Researcher: An arginine stands on a helix of this target, a Gp49 family protein from Roseibium, with acidic residues close by. The binder is a nanobody, numbered sequentially along its chain.

Target: MRANEGEVDQMIEREIFHHYPGSTVVGCVLVTGFGYQAHGFSIAGDPDGFDLERGMEIARRNARCRLNGLEAYCRLKEKVEIR

Starting nanobody: QVQLVESGGGPVEAGGSLRLSCAASGRTLDDYDLAWFRQAPGKEREFLSVLYWSSGRTSIADSVKGRFTMSRDPAKITVYLQMNGLKPEDTAVYYCAARKVVGVYYGYRPKGYDDWGQGTQVTVSS

In silico complex, binder last:
């Protein structure tokens, strides 16, 4: 269910990144225009391999995947519910 | 699982150049890191370079910075290691390795990589 990647991107209003001090953890929050916020994280498995840009790429991807999953769920639920 | 096949090794004179290739197959590489390692006789595998397939960005070990460069051809699903100014101490078996990255990534250690090629021999004569 990845044909509508552009629709998910249109929902995103802001991207927030944070590197947790003293760790290799980078977090990303994607804020939608309708109030929902999706998060994702990345971790370098070895401290010497830490790369902030790489961590941000992975964290964003994981947050975006969460939005894609929710979008697909909502579309399926709408088709099943009859009022 | 990604299948990796290295090529381009062989004998070369000191000061010469070689370009190694690693062709990947079996699955898409969207979330993969691909790396070059080498192993000289009697030594442990040494990290040389990593390429993050999602962005095309690379990182190079300090020991070969300025002499070795990693790149890719997305259409051929292939990564390359360009080696210049080769020295006899560069003699080793060169390996291509791959890792699918979900949330934890590794840059430098062989244990962080799940798929490995068979290796290609580079021999630098004095």
């Amino acid at each position: 269910m990845r044909a509508n990647e552009g629709e998910v991107d249109q929902m995103i209003e802001r991207e927030i990144f944070h590197h947790y001090p003293g760790s290799t953890v980078v977090g990303c929050v994607l804020v939608t225009g309708f109030g929902y916020q999706a998060h994702g994280f990345s971790i370098a498995g070895d401290p010497d391999g830490f790369d902030l840009e790489r961590g941000m790429e992975i964290a964003r991807r994981n947050a975006r995947c969460r939005l894609n999953g929710l979008e697909a769920y909502c579309r399926l639920k709408e088709k099943v519910e009859i009022r | 699982q990604v299948q990796l096949v290295e090529s381009g090794g062989g004998p070369v004179e000191a000061g010469g150049s070689l370009r190694l290739s690693c062709a990947a197959s079996g699955r898409t590489l969207d979330d993969y890191d691909l790396a070059w390692f080498r192993q000289a006789p009697g030594k442990e595998r040494e990290f040389l370079s990593v390429l993050y397939w999602s962005s095309g960005r690379t990182s190079i070990a300090d020991s070969v910075k300025g002499r070795f460069t990693m790149s890719r051809d997305p259409a051929k699903i292939t990564v390359y290691l360009q080696m210049n100014g080769l020295k006899p101490e560069d003699t080793a078996v060169y390996y291509c390795a791959a890792r699918k990255v979900v949330g934890v990534y590794y840059g430098y250690r062989p244990k962080g990589y799940d798929d490995w090629g068979q290796g290609t021999q580079v021999t630098v004569s004095s």

Modeller: All structures and outcomes here are computed, so experiments could show different effects. The starting design, our first parent, has no reliably placed interface.

Researcher: How does R57D/G107H, in the binder's CDR2 and CDR3, look for binding?

Modeller: Neither old residue has dependable contacts. The outlook is poor: predicted binding deteriorates. The mutant has no credible pose to explain why.

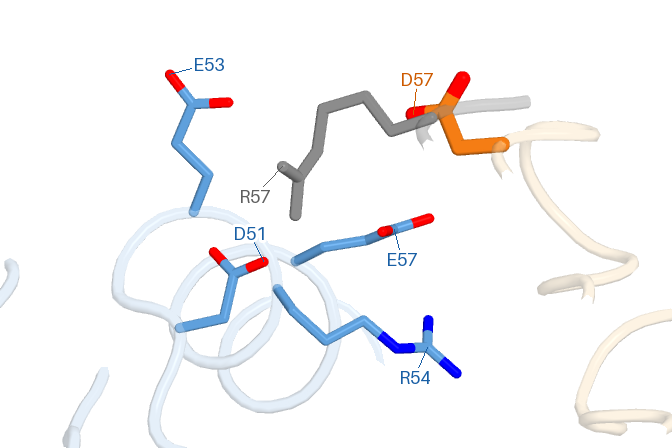
R57D near target Asp51, Glu53, Arg54 and Glu57, with the old side chain gray, the new one orange and target residues blue. These views use one predicted model apiece and draw its polar contacts as dashes; the text goes by what most predictions agree on, which may be fewer bonds.

Researcher: Would you expect Y52G/Y105V to help engage the target?

Modeller: These CDR2 and CDR3 tyrosines have no established partners. I expect the changes to hinder engagement. They remove aromatic surface, but the placement stays uncertain.

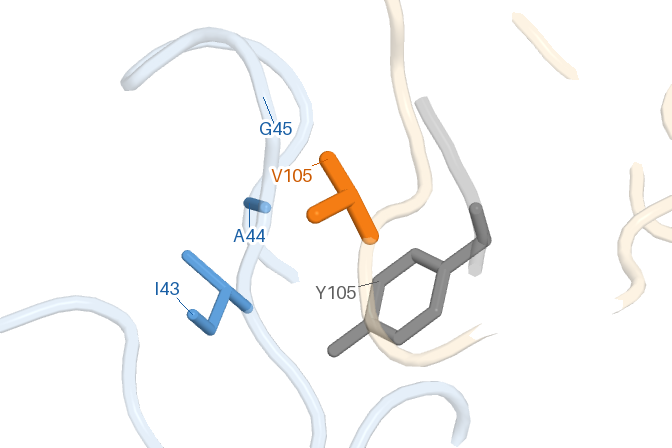
Y105V near target Ile43, Ala44 and Gly45, with the old binder overlaid on the new pose.

Researcher: What happens if we go with Y52F/R57Y?

Modeller: Both CDR2 residues lack known contacts. Predicted binding gets weaker, and no trustworthy pose shows whether the lost hydroxyl or charge matters.

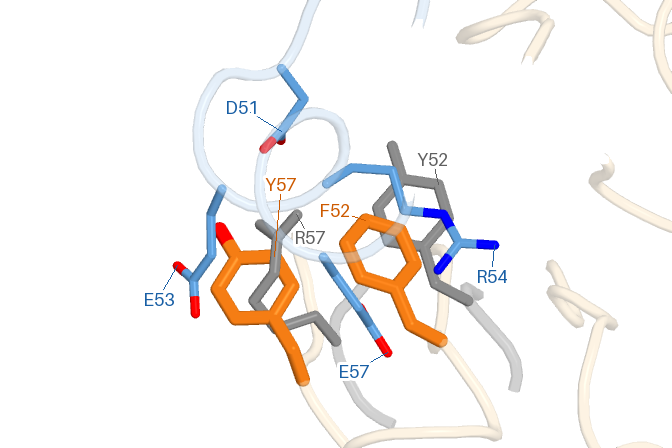
Y52F/R57Y near target Asp51, Glu53, Arg54 and Glu57.

Researcher: Describe how Y105F/Y106F compares with the parent.

Modeller: These CDR3 tyrosines, their partners unresolved, keep their rings and lose their hydroxyls. The mutant is modelled to bind more weakly, with no contacts to interpret.

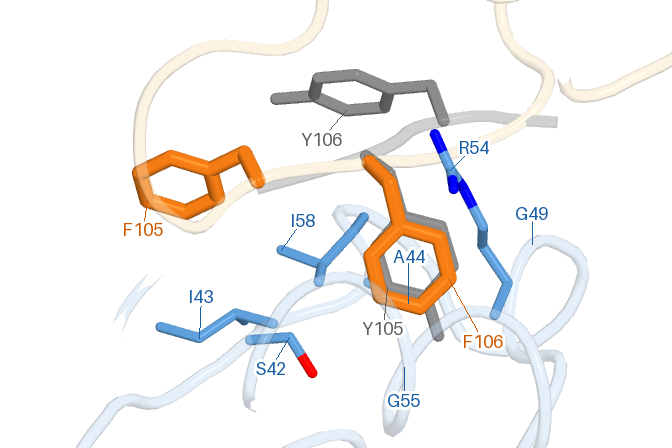
Y105F/Y106F near target Ile43, Ala44, Arg54 and Ile58.

Researcher: Does S59R/V104M retain, exceed or fall short of the parent's binding?

Modeller: Ser59 in CDR2 and Val104 in CDR3 have no defined contacts. The mutant exceeds the parent in predicted binding and replaces it. A credible pose emerges: Arg59 forms a salt bridge with target Asp51, while Met104 rests against target Ile43 and Gly45. Charge pairing and a longer hydrophobic side chain could both help, though their shares cannot be separated.

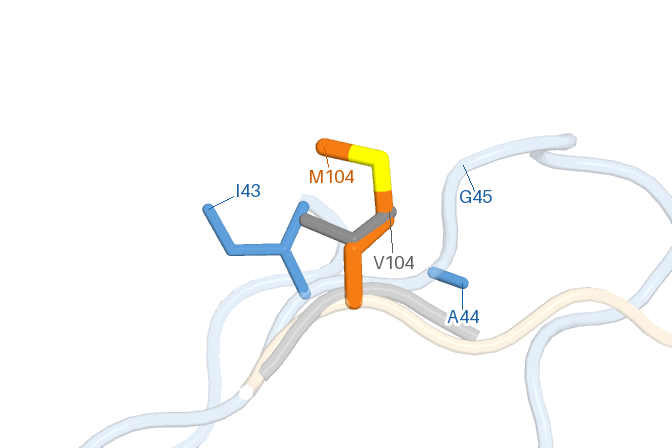
V104M near target Ile43, Ala44 and Gly45.

Researcher: Is Y52F/Y106I a gain or a loss, in your view?

Modeller: Binder Tyr52 hydrogen-bonds to target Asp51 and leans on Arg54, while binder Tyr106 lies against target Gly45 and Asp46. The prediction is a large loss, with no reliable pose. Phenylalanine cannot make that hydrogen bond and isoleucine lacks a flat ring, so either could contribute.

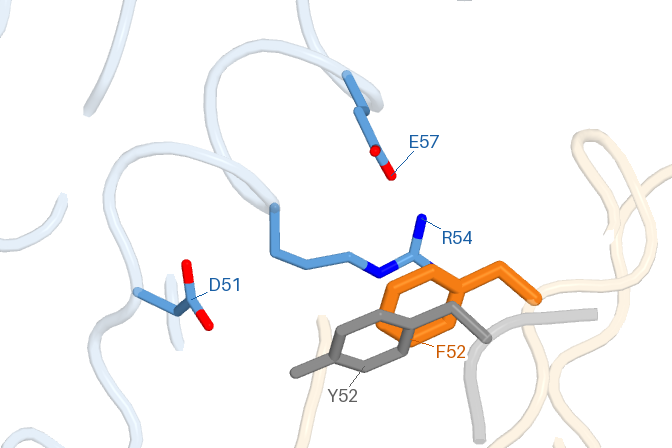
Y52F near target Asp51, Arg54 and Glu57.

Researcher: How does R57K/G107N look?

Modeller: Binder Arg57 forms salt bridges with target Asp51, Glu53 and Glu57, and the binder's Gly107 backbone hydrogen-bonds to target Asp46. Predicted binding deteriorates and the pose becomes uncertain. Lysine keeps the charge but may span the acids less well, or the loop may need glycine's flexibility.

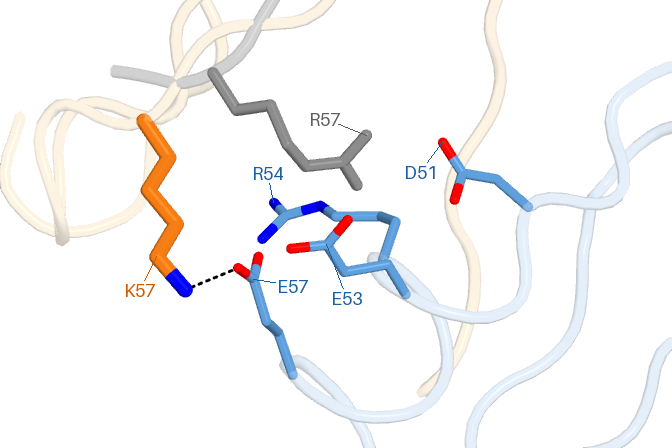
R57K near target Asp51, Glu53, Arg54 and Glu57.

Researcher: Would you expect V101S/Y105F to help?

Modeller: In CDR3, Val101 touches target Ile58, and its backbone hydrogen-bonds to Arg61. Binder Tyr105 nestles among target Ile43, Ala44, Arg54, Gly55 and Ile58, hydrogen-bonding to the Asp51 backbone and pairing its own backbone with Ile43 and Gly45. I expect the changes to hinder engagement severely. No dependable pose remains, perhaps because both hydrophobic contact and an anchoring hydroxyl are removed.

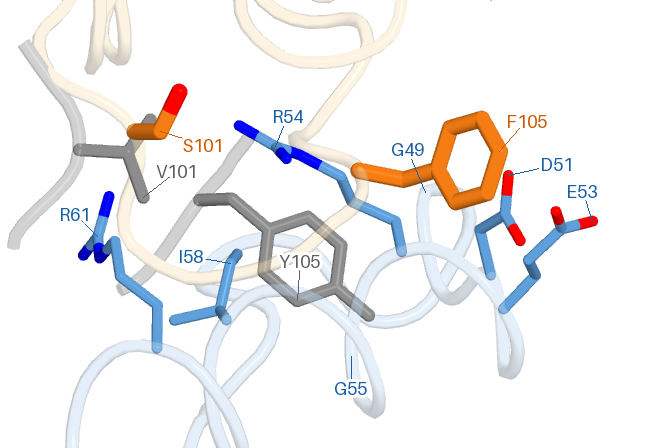
V101S/Y105F overlaid on the parent's pose, near target Asp51, Arg54, Ile58 and Arg61.

Researcher: What happens with G103H/Y105L?

Modeller: Binder Gly103 pairs backbone to backbone with target Ile43, beside Tyr105's niche. Predicted binding gets much weaker, without a clear placement. Histidine may crowd the pairing, and leucine offers neither ring nor hydroxyl.

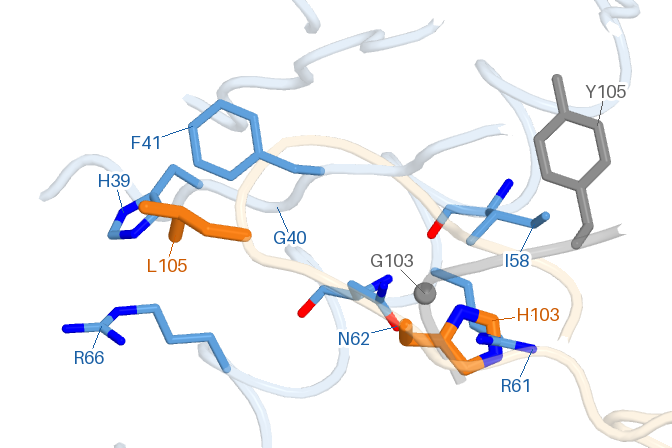
G103H/Y105L overlaid on the parent's pose, near target Phe41, Ile58, Arg61 and Asn62.

Researcher: Describe Y52I/Y106R against the parent.

Modeller: Binder Tyr52 meets target Asp51 and Arg54, and binder Tyr106 covers target Gly45 and Asp46. The mutant is modelled to bind far more weakly and has no settled pose. Either missing tyrosine could be responsible.

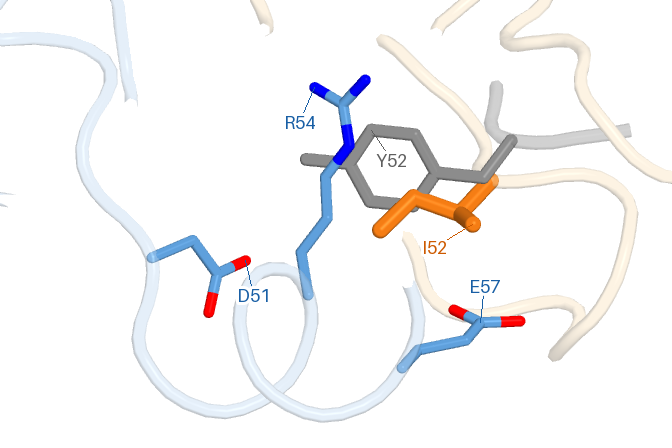
Y52I near target Asp51, Arg54 and Glu57.

Researcher: Does Y106R alone retain, exceed or fall short of the parent's binding?

Modeller: Only the ring against target Gly45 and Asp46 is replaced. Predicted binding falls far short, and the pose is lost. This change suffices to do harm, suggesting that a positive charge near Asp46 cannot substitute for tyrosine's fit.

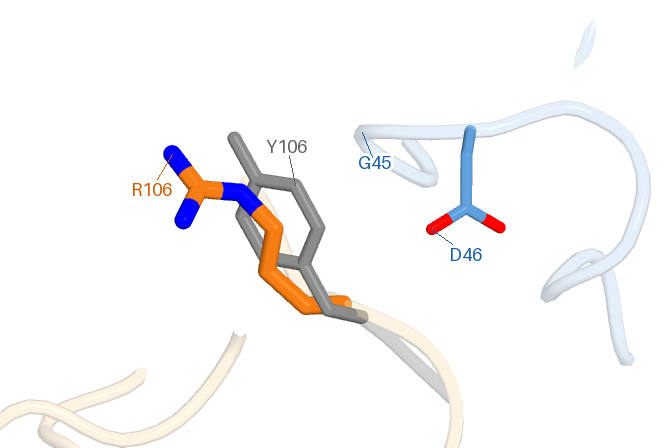
Y106R near target Gly45 and Asp46.

Researcher: Is S55R/Y106S a gain or a loss?

Modeller: Ser55 in CDR2 only grazes target Glu57, while Tyr106 lies on the same target loop as before. It is a predicted loss, with no convincing pose. Removing the tyrosine is a plausible cause, but Arg55's effect is not isolated.

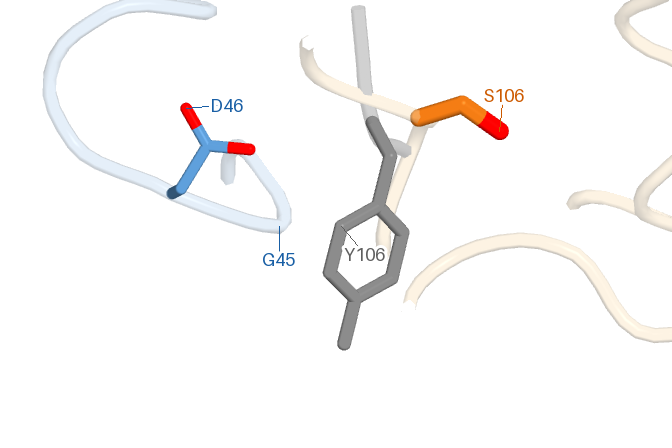
Y106S near target Gly45 and Asp46.

Researcher: How does S54E look?

Modeller: Ser54 in CDR2 just brushes target Arg54. The change is promising: predicted binding improves, and this mutant becomes the parent. Glu54 forms salt bridges with target Arg54 and Arg61, while binder Asp31 loses its bridge to Arg61. The longer, acidic side chain probably suits this basic stretch of helix.

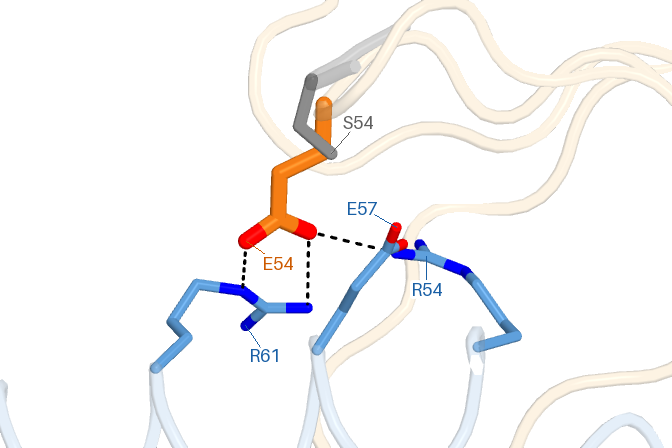
S54E near target Arg54, Glu57 and Arg61.

Researcher: Would you expect Y52Q/V101Y to help?

Modeller: Binder Tyr52 still meets target Asp51 and Arg54, and binder Val101 meets target Ile58 and Arg61. I expect the changes to hinder engagement greatly. The pose is unresolved, but glutamine may not replace the ring's packing, and tyrosine may be too bulky at 101.

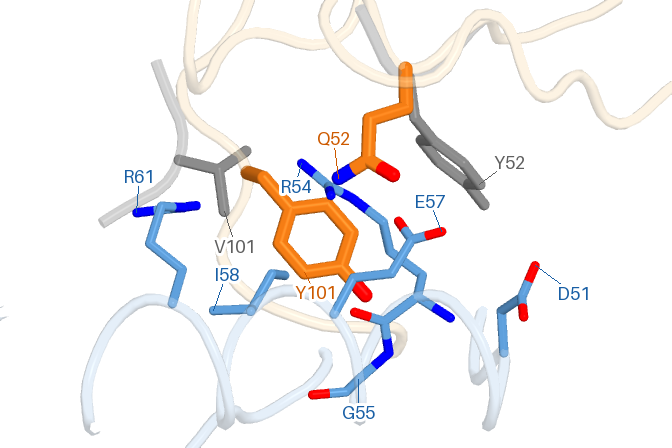
Y52Q/V101Y overlaid on the parent's pose, near target Asp51, Arg54, Ile58 and Arg61.

Researcher: What happens with R57S/R59S?

Modeller: Both binder arginines form salt bridges with target Asp51; Arg57 also pairs with Glu53, and Arg59 hydrogen-bonds to the Gly49 backbone. Predicted binding gets much weaker, leaving no reliable pose. Serines presumably lack the charge and reach this acidic patch needs.

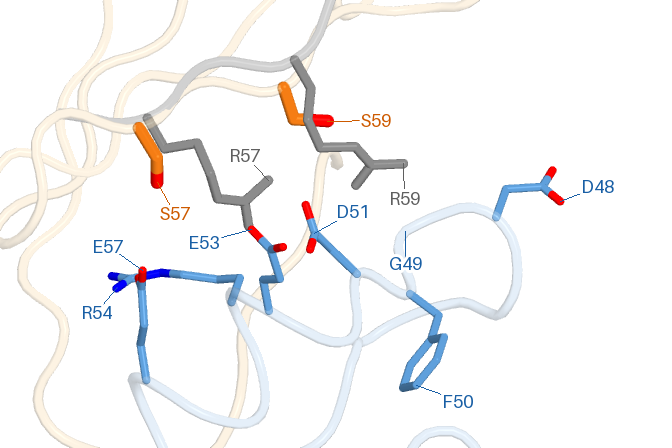
R57S/R59S near target Gly49, Asp51, Glu53 and Glu57.

Researcher: Describe D31F/Y108A against the parent.

Modeller: Asp31 in CDR1 now hardly reaches target Arg61. Tyr108 in CDR3 rests on target Asp48 and Gly49, its backbone hydrogen-bonded to Asp46. The mutant is modelled to bind more tightly and becomes the parent. Phe31 lies across target Arg54, Glu57, Ile58 and Arg61, while Ala108 keeps the backbone bond. Binder Tyr106 gains contact with target Phe50, though binder Glu54 loses its bridge to Arg61. Covering the helix's nonpolar surface may help, but neither change is isolated.

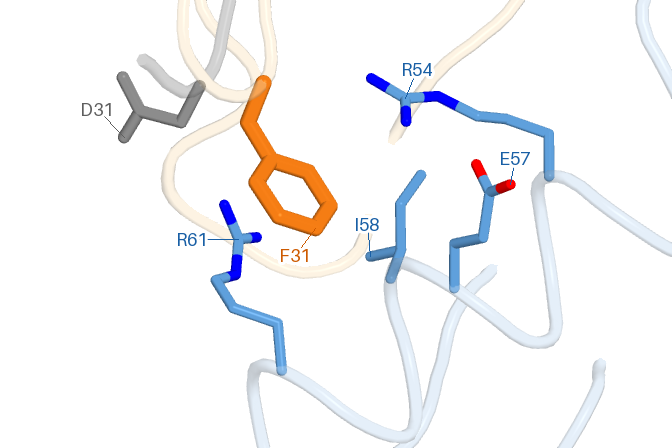
D31F near target Arg54, Glu57, Ile58 and Arg61.

Researcher: Which design is best overall?

Modeller: That last mutant, carrying D31F/S54E/S59R/V104M/Y108A. Its predicted binding is far better than the start's, with moderate confidence in the interface.

Final nanobody: QVQLVESGGGPVEAGGSLRLSCAASGRTLDFYDLAWFRQAPGKEREFLSVLYWESGRTRIADSVKGRFTMSRDPAKITVYLQMNGLKPEDTAVYYCAARKVVGMYYGARPKGYDDWGQGTQVTVSS

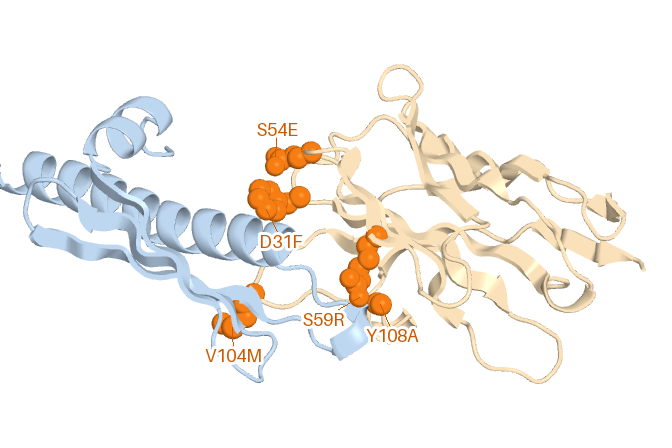
The final complex, with the target pale blue, the binder pale orange and side chains that differ from the start as orange spheres.

Researcher: What does this target want from a binder?

Modeller: The predictions favor arginines at binder positions 57 and 59, facing target Asp51, Glu53 and the nearby backbone. Around target Arg54 they favor aromatic Phe31 and Tyr52, with Asp33 supplying a salt bridge. Glutamate at 54 helps when introduced, though it is not a main contact in the final model.

In CDR3 they favor compact Val101 against target Ile58, glycine at 103, and Met104 and Tyr105 against target Ile43. In the final model Tyr106 fills the niche earlier assigned to Tyr105, so the loop's exact alignment is uncertain and both tyrosines are worth keeping. Position 108 can be small, since its backbone makes the bond.

Avoid stripping the CDR2 arginines, replacing the tyrosines at 52, 105 or 106, or adding bulk at 101, 103 or 107. Of these cautions, only the one for Tyr106 rests on a change made alone.